# Fitting an antibody to a helix and loop of an HMA domain protein

A lone tyrosine, the largest side chain of the site, stands among alanines and other mostly small or aliphatic residues in a helix of the target, an HMA domain-containing protein from Petrosaviidae. The binder was an antibody Fv.

Target sequence: METIELKVEMVAIHEKRLRKCLSKVRGIEKVEVDGSIQKVVVTGYANRNKILKALRRVGLRVEFWSPHNEILNAYASASLMINNFIFF

Starting design: VH: EVQLVESGGGLVQPGGSLRLSCVASGFTFSDSYMNWVRQAPGKGLEWLSYINKDGSYAYYADSVKGRFTISRDNAKNSMYLQMNSLRAEDTAVYYCVRLYIGTNPSGTLLVEQSWGQGTLVTVSS VL: DIVMTQSPLSLPVTPGEPASISCRSSQSVVYQSLNVLDWYLQKPGQSPQLLIYLASNRFSGVPDRFSGSGSGTDFTLKISRVEAEDVGVYYCMQFLDSYTFGQGTRLEIK

Folding the sequences together gives this model.
């Protein structure tokens, strides 16, 4: 039994596609999606690289989740606010 | 004034354990990401671990994963590094590092970073 | 892991002259259009200090003679006129995938 954490870009919009893709992968027991942080947690016996490859084949932008993604997102969010001020 | 004070370093035998502490002051500790970085004598820098603001996530370099555990106690303005199964190659000065990411009142990116003075860990048989 | 390669590893400089340090990554270090690369200076006997964040942003208190440039895999730190206080070891660091430092560039006054 493994828990595999993924970052899936814009997963809130793509949840139906993601779940359909993962339903075809043997050994998955649970899929949890948190769209607010673009996080997907897959629990089961499926190979982590096979899951990643399957999601990429259906056009999802996905990578393994890491705690440092939070830092990257903090930089990106703060930089985006600067750019938005320019358009006002 | 921002201060980060490491402690708990010392001489230890291979296979032994140490617990490092970092006590923070001069900023809102719970708003900062915290890190451990080490430097072996005469060598470059090696990042070891990070812990997020509320301590719910931690990340480790492969060199220490499974042996080291980072933690924080926001009520005590403190971060810790529990080091187990120590090896000779773990000999280094260990630095506590603070990172804050936010925005200035002007709306521009604000980055604050602070380093402690380090604590020496020597692993020798 | 992403390997960070610095050149030169040793950089003797005449005071008042410019200096340039190269940092190259084994793969692109771009996150959502940001170059997630920092530069650090470790002066003799001191803890490291942040100089440049996100490839080109000068950290608070860093003199404007320091500048960073580059994108993707090729990054440069420049000092327009080297001063005696600039002596030390310079490191680049990527934080796209894990955190890895370059091997360091020792800047010395000749």
């Amino acid at each position: 039994m493994e828990t595999i954490e993924l970052k899936v870009e814009m997963v809130a919009i793509h949840e139906k596609r993601l779940r359909k893709c993962l339903s075809k992968v043997r050994g998955i027991e649970k899929v949890e999606v948190d769209g607010s942080i673009q996080k997907v947690v897959v629990t089961g016996y499926a190979n982590r690289n096979k899951i990643l490859k399957a999601l990429r084949r259906v056009g999802l932008r996905v990578e393994f989740w890491s705690p440092h993604n939070e830092i990257l997102n903090a930089y990106a969010s703060a930089s985006l606010m600067i750019n938005n001020f320019i358009f006002f | 004034e921002v201060q980060l004070v490491e402690s708990g370093g010392g001489l230890v035998q291979p296979g032994g354990s140490l617990r490092l502490s970092c006590v923070a002051s001069g900023f809102t500790f719970s708003d900062s990401y915290m890190n451990w970085v080490r430097q072996a004598p005469g060598k470059g820098l090696e990042w070891l671990s990070y812990i997020n603001k509320d301590g719910s996530y931690a990340y480790y370099a492969d060199s220490v994963k499974g042996r080291f555990t980072i933690s924080r106690d926001n009520a005590k303005n403190s971060m810790y590094l529990q080091m187990n199964s120590l090896r000779a190659e773990d000999t280094a000065v260990y630095y506590c590092v603070r990172l804050y990411i936010g925005t200035n009142p002007s709306g521009t990116l604000l980055v604050e970073q602070s380093w402690g003075q380090g604590t020496l860990v020597t692993v020798s048989s | 892991d992403i390997v960070m390669t610095q050149s030169p590893l040793s950089l003797p400089v005449t005071p008042g002259e410019p200096a340039s340090i190269s940092c190259r990554s084994s793969q692109s270090v771009v996150y959502q259009s940001l170059n997630v690369l920092d530069w650090y200076l470790q002066k003799p006997g001191q803890s490291p200090q942040l100089l440049i964040y996100l490839a080109s942003n000068r950290f608070s208190g860093v003199p404007d003679r320091f500048s960073g440039s580059g994108s993707g895999t090729d990054f440069t730190l420049k000092i327009s006129r080297v001063e005696a206080e600039d002596v030390g070891v310079y490191y680049c660091m990527q934080f796209l995938d894990s955190y890895t430092f370059g091997q360091g560039t020792r800047l010395e006054i000749k």

All structures, and every verdict on whether binding rose, fell or held, were computed rather than measured. Residues are numbered sequentially along each chain, not by an antibody scheme.

## The CDR loops and the target's helix and loop

Variant 1 combined heavy-chain T103V in CDR-H3 with light-chain L34S and V36I in CDR-L1. The starting design had no reliable placement on the target, so the old residues had no assignable contacts. Computed binding stayed about level, and the starting design was kept. The variant could not be placed either, so it revealed little about these positions.

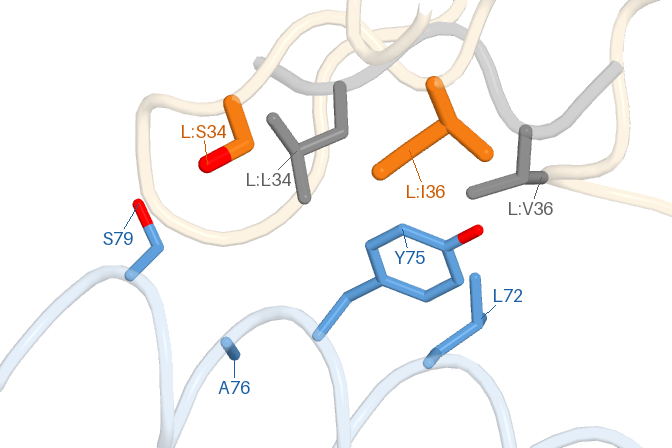
Light-chain L34S and V36I beside target L72, Y75, A76 and S79, with old side chains gray, new ones orange and target residues blue. In every panel, a dashed line is a polar contact in that particular model; the text counts only contacts that most of the models share.

Variant 2 made one mutation in CDR-H2, heavy-chain Y57D, again with no known contacts beforehand. It was predicted to be advantageous and became the best design so far. The antibody now had a defined position, with heavy-chain D57 against target P67, in the loop preceding the helix. That contact alone does not explain why aspartate helped.

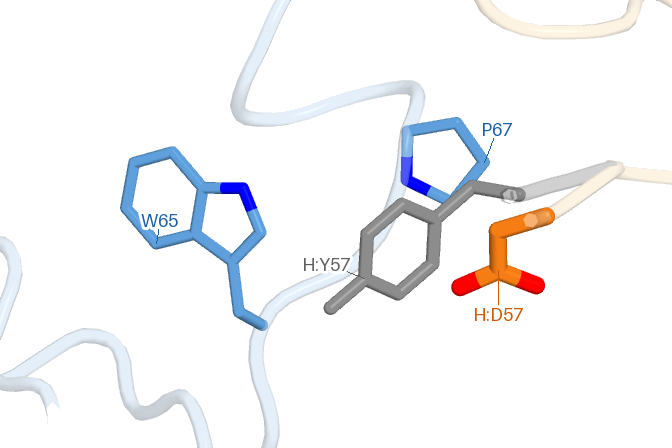
Heavy-chain Y57D with target W65 and P67.

Variant 3 added heavy-chain L99Y and G107D and light-chain F95I. Heavy-chain L99 had grazed target I71 and Y75, and heavy-chain G107 had brushed target A78, M81 and I82. Light-chain F95, in CDR-L3, had lain against target L72 and Y75 and made a backbone hydrogen bond to target H68.

Computed binding went up, and all three mutations were carried forward. Heavy-chain Y99 rested on target I71, heavy-chain D107 skimmed target I82 and F85, and light-chain I95 still met target L72 and Y75. Heavy-chain N52 gained a hydrogen bond to target E70, and heavy-chain Y59 reached target H68. Heavy-chain Y50 exchanged its packing against target P67 and its hydrogen bond to H68 for a bond to the P67 backbone, while heavy-chain T108 left target I82. The interface may have settled differently, though no single mutation could be credited.

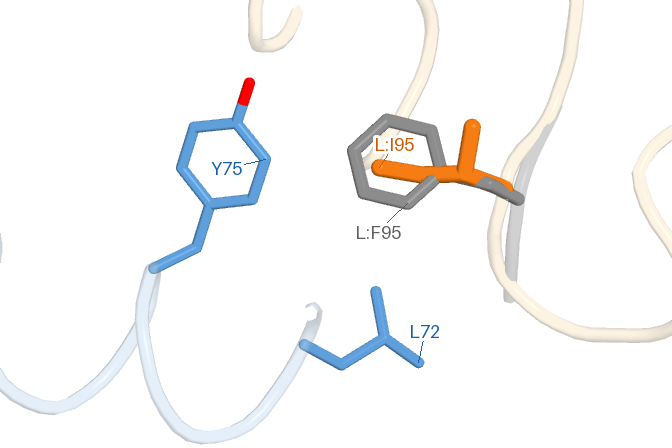
Light-chain F95I with target L72 and Y75.

Variant 4 made two heavy-chain reversions, D57Y and Y99L, where the outgoing residues had touched target P67 and I71 respectively. It also carried heavy-chain P105S, at a CDR-H3 position without lasting contact. Computed binding rose sharply, making this the best design so far. The restored residues kept the same partners, and light-chain Q32 gained a hydrogen bond to target K7, although heavy-chain Y50 and V111 lost their packing against target H68 and Y75. A tyrosine ring may cover proline better once the antibody is seated, but variant 2 suggests that any such preference depends on the surrounding sequence.

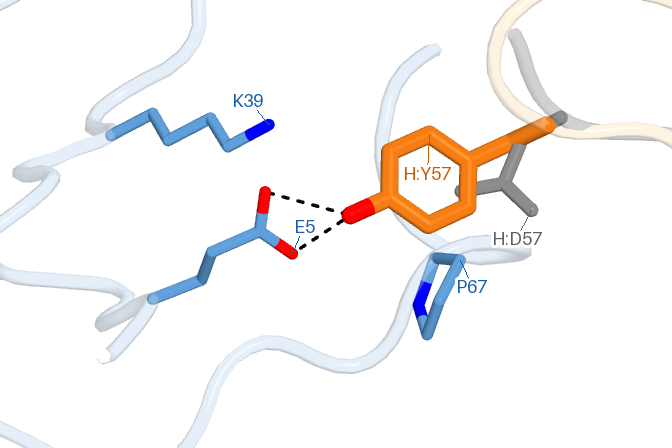
Heavy-chain D57Y with target E5, K39 and P67.

## The helix from target Y75 onward

Variant 5 combined heavy-chain I101M and D107F with light-chain I95F. Heavy-chain I101 had covered target A74 and Y75, heavy-chain D107 had grazed target I82, and light-chain I95 had met target L72 and Y75. The set was predicted to be severely damaging and was dropped. No dependable complex remained. The longer or bulkier side chains may have crowded the helix, but their effects could not be separated.

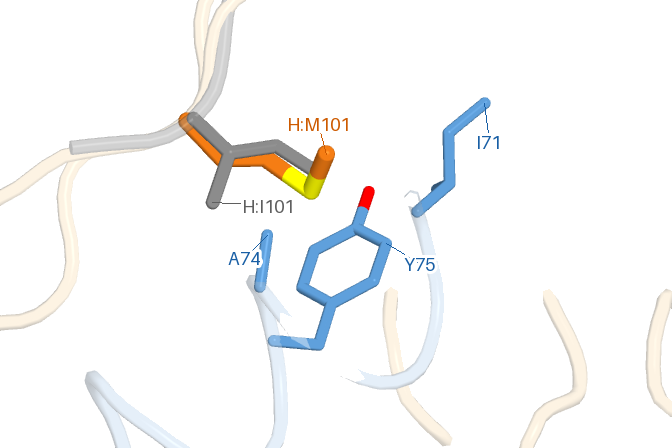
Heavy-chain I101M with target I71, A74 and Y75.

Variant 6, light-chain L34N, replaced a leucine nestled against target Y75, A76 and S79. Computed binding fell steeply, so leucine stayed. The antibody lost its defined position. Asparagine is close to leucine in size, which suggests that the trouble was a polar amide on a largely nonpolar patch. Serine had seemed harmless here in variant 1, but that design had no settled interface to lose.

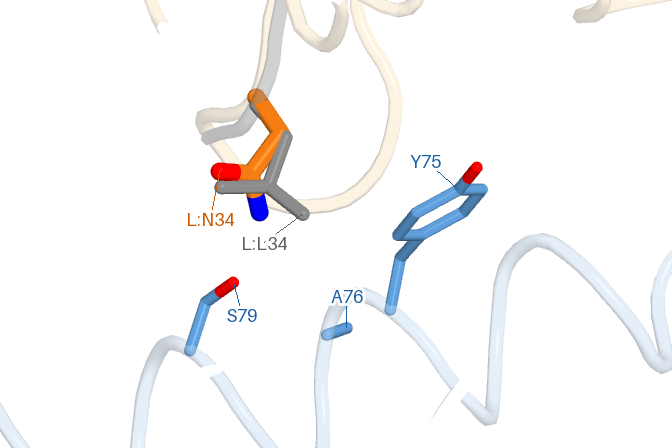
Light-chain L34N with target Y75, A76 and S79.

Variant 7, heavy-chain D107G, removed the aspartate that just reached target I82. The reversion was predicted to be tolerated, with no clear gain, and the best design so far kept aspartate. Glycine lightly touched target A78 and M81. This peripheral side chain apparently mattered little, making it an unlikely source of the gain in variant 3.

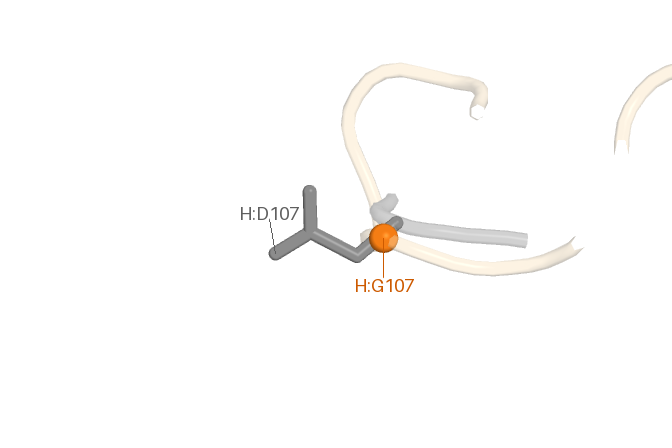
Heavy-chain D107G, with no target residue near enough to be drawn.

## The loop at target P67

Variant 8, heavy-chain Y57N, changed only the tyrosine lying on target P67. It was predicted to be strongly damaging and was not kept. Asparagine still touched the proline, but the hydrogen bond from light-chain Q32 to target K7 disappeared. In this background the ring probably helped steady the whole interface, a role it had not shown in the starting design.

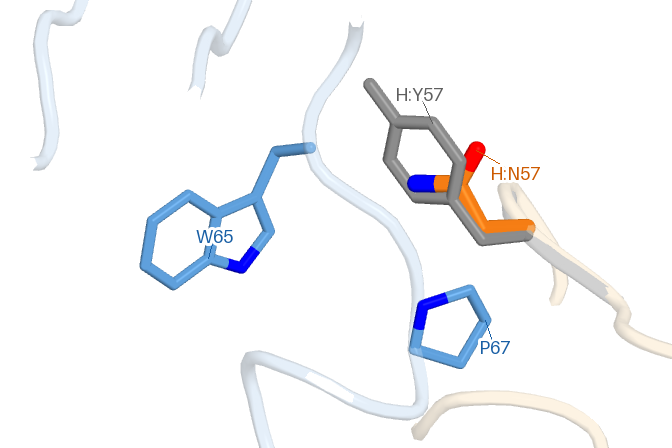
Heavy-chain Y57N with target W65 and P67.

## The polar contacts at target K7, E70 and N73

Variant 9 joined heavy-chain I101W, at the contact with target A74 and Y75, to light-chain Y31W and Q32A. Light-chain Y31 had hydrogen-bonded to target K7 and N73 while lying against N69, L72 and N73. Light-chain Q32 had bonded to target K7 and Q38 and touched E9, A76 and L80.

Computed binding went far down, and the variant was discarded. It could not be placed with confidence. Tryptophan lacks tyrosine's hydroxyl and alanine lacks glutamine's amide, so lost hydrogen bonds, added bulk or both were plausible causes.

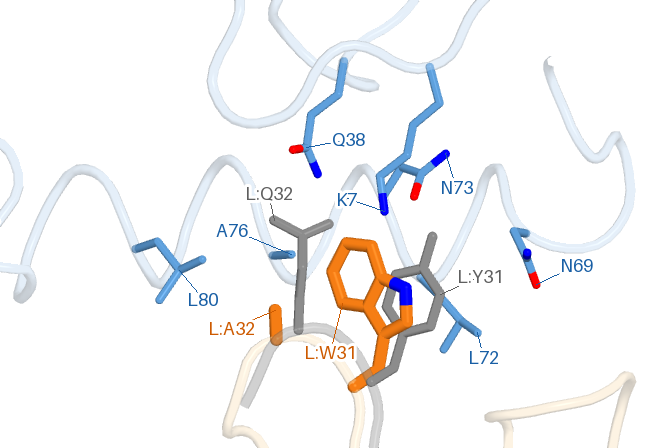
Light-chain Y31W and Q32A with target K7, Q38, N69, L72, N73, A76 and L80.

Variant 10 carried heavy-chain Y50V with light-chain Y31H and L34T. Heavy-chain Y50 had leaned on target I71, light-chain Y31 had bridged target K7 and N73, and light-chain L34 had covered target Y75, A76 and S79. The combination was predicted to be highly damaging and was set aside. No reliable binding mode emerged, perhaps because all three smaller side chains fell short of their partners.

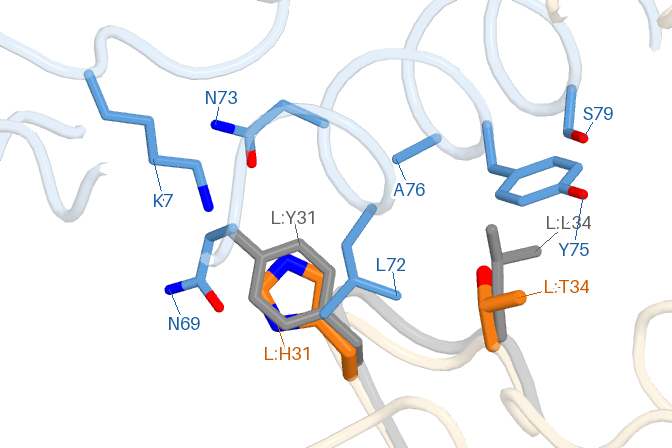
Light-chain Y31H and L34T with target K7, N69, L72, N73, Y75, A76 and S79.

Variant 11 brought together heavy-chain N52H and I101W and light-chain Y31F. The old residues had, respectively, bonded to target E70, covered target A74 and Y75, and bonded to target K7 and N73. A large drop in computed binding ruled it out, and its position was uncertain. Phenylalanine cannot make tyrosine's side-chain hydrogen bonds, but either heavy-chain mutation could equally have been responsible.

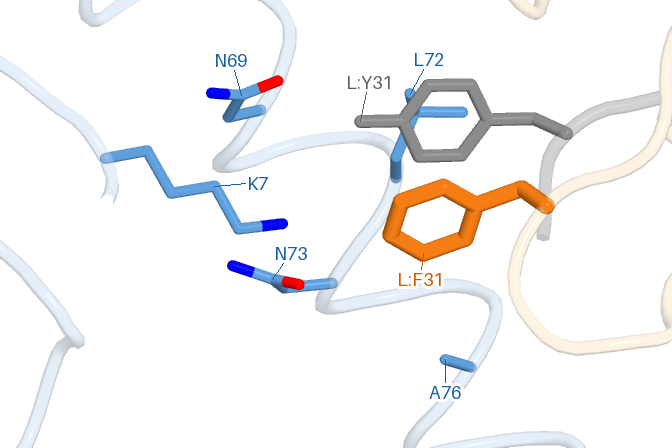
Light-chain Y31F with target K7, N69, L72, N73 and A76.

Variant 12, heavy-chain Y33H, altered a CDR-H1 tyrosine that had hydrogen-bonded to target E70 and pressed against E70 and I71. Computed binding went down sharply, and tyrosine was retained. The complex was no longer well defined. Histidine can also donate a hydrogen bond, but it is shorter and probably could not reach the carboxylate while covering the isoleucine.

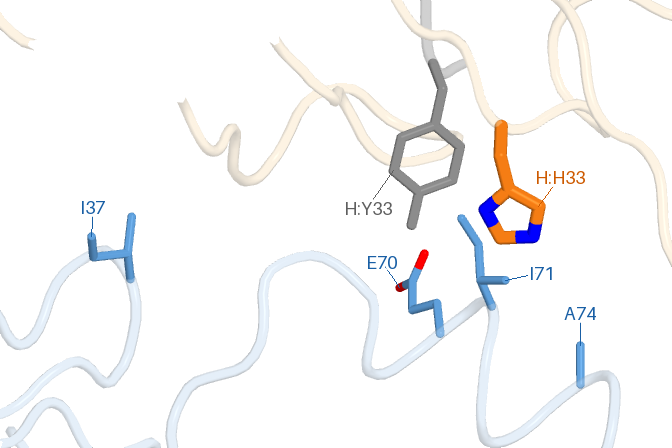
Heavy-chain Y33H with target I37, E70, I71 and A74.

## The flanks and center of the helix

Variant 13 combined heavy-chain Y57N and D107G, at the contacts with target P67 and, faintly, I82, with light-chain L34D, where leucine had met target Y75, A76 and S79. It was predicted to be very damaging and was rejected. No trustworthy placement was found. Heavy-chain Y57N had been costly alone, and a charge on the leucine's nonpolar patch likely added to the harm.

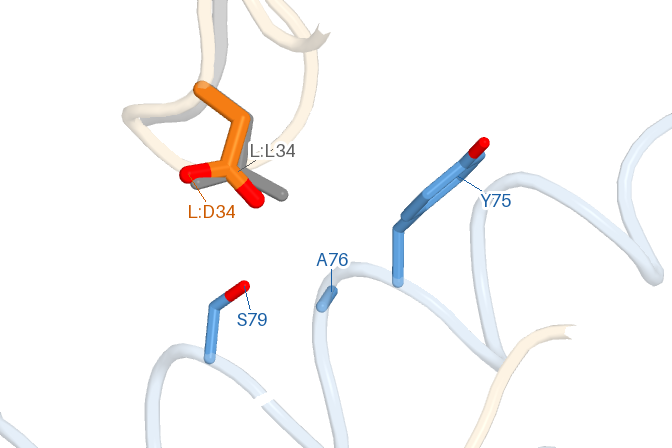
Light-chain L34D with target Y75, A76 and S79.

Variant 14 made heavy-chain Y33R and light-chain Q32N and Y99M. Heavy-chain Y33 had engaged target E70 and I71, light-chain Q32 had bonded to target K7 and Q38, and light-chain Y99 in CDR-L3 had grazed target I71. Computed binding fell heavily, and none was kept. The contacts could not be resolved. Arginine might pair with glutamate but lacks the ring, and the shorter asparagine may not have reached the target's strands.

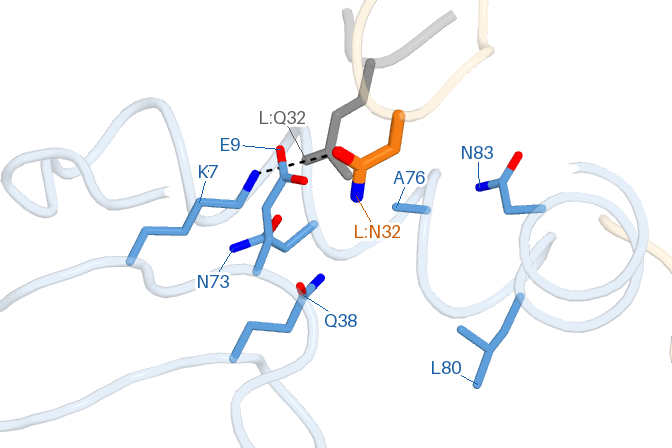
Light-chain Q32N with target K7, E9, Q38, N73, A76 and L80.

Variant 15 carried heavy-chain I101V and E112M in CDR-H3 and light-chain S33G in CDR-L1. Heavy-chain I101 had covered target A74 and Y75, while the other two residues had no persistent contact. The set was predicted to be advantageous and was adopted. Valine kept both partners, and the methionine and glycine made no lasting contact. A smaller branched side chain may have fitted more easily, but the contacts do not show which mutation helped.

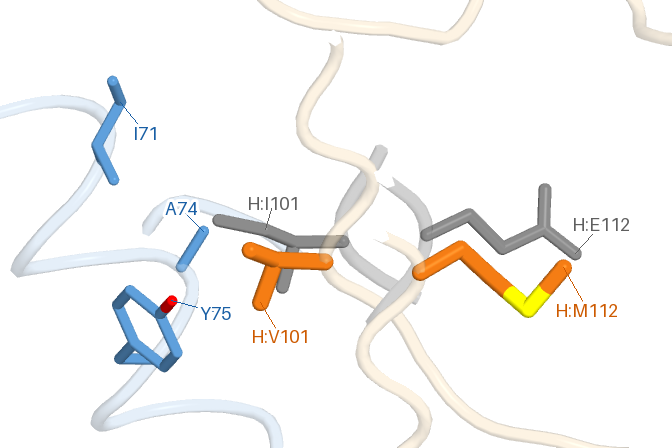
Heavy-chain I101V and E112M with target I71, A74 and Y75.

## The whole interface

Variant 15 was the best overall, with a confidently modelled interface and predicted binding far above that of the start. It retained heavy-chain I101V, P105S, G107D and E112M and light-chain S33G and F95I.

Final design: VH: EVQLVESGGGLVQPGGSLRLSCVASGFTFSDSYMNWVRQAPGKGLEWLSYINKDGSYAYYADSVKGRFTISRDNAKNSMYLQMNSLRAEDTAVYYCVRLYVGTNSSDTLLVMQSWGQGTLVTVSS VL: DIVMTQSPLSLPVTPGEPASISCRSSQSVVYQGLNVLDWYLQKPGQSPQLLIYLASNRFSGVPDRFSGSGSGTDFTLKISRVEAEDVGVYYCMQILDSYTFGQGTRLEIK

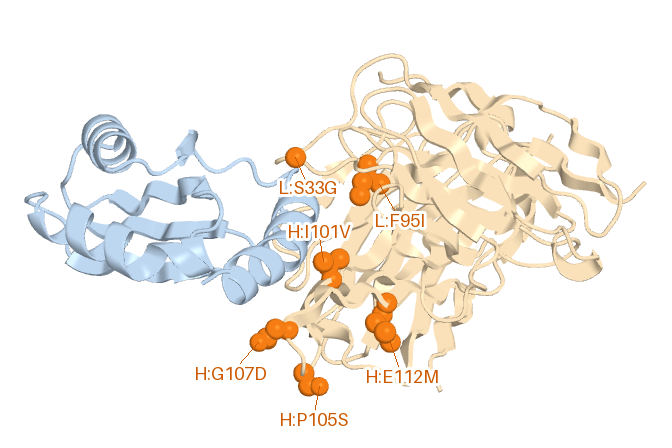
The final complex, with the target pale blue, the binder pale orange and side chains that differ from the start as orange spheres.

The predictions favor a nonpolar cradle for the helix. Target Y75 was surrounded by heavy-chain V101 and V111 and light-chain L34, L54 and I95, all aliphatic. Heavy-chain Y33, Y50 and L99 covered target I71, light-chain V36 and I95 met target L72, and heavy-chain T103 and L109 met target A78.

Around this core, they favor hydrogen-bonding side chains with enough reach: heavy-chain Y33 and N52 for target E70, and light-chain Y31 and Q32 for target K7, Q38 and N73. Tyrosines at heavy-chain 57 and 59 suited the target's P67 and H68 loop.

The clearest things to avoid in this interface, each tested alone, are a polar amide at light-chain 34, histidine at heavy-chain 33 and asparagine at heavy-chain 57. Longer or bulkier residues at heavy-chain 101 and replacements of light-chain Y31 or Q32 were also disfavored, though only in combination with other mutations.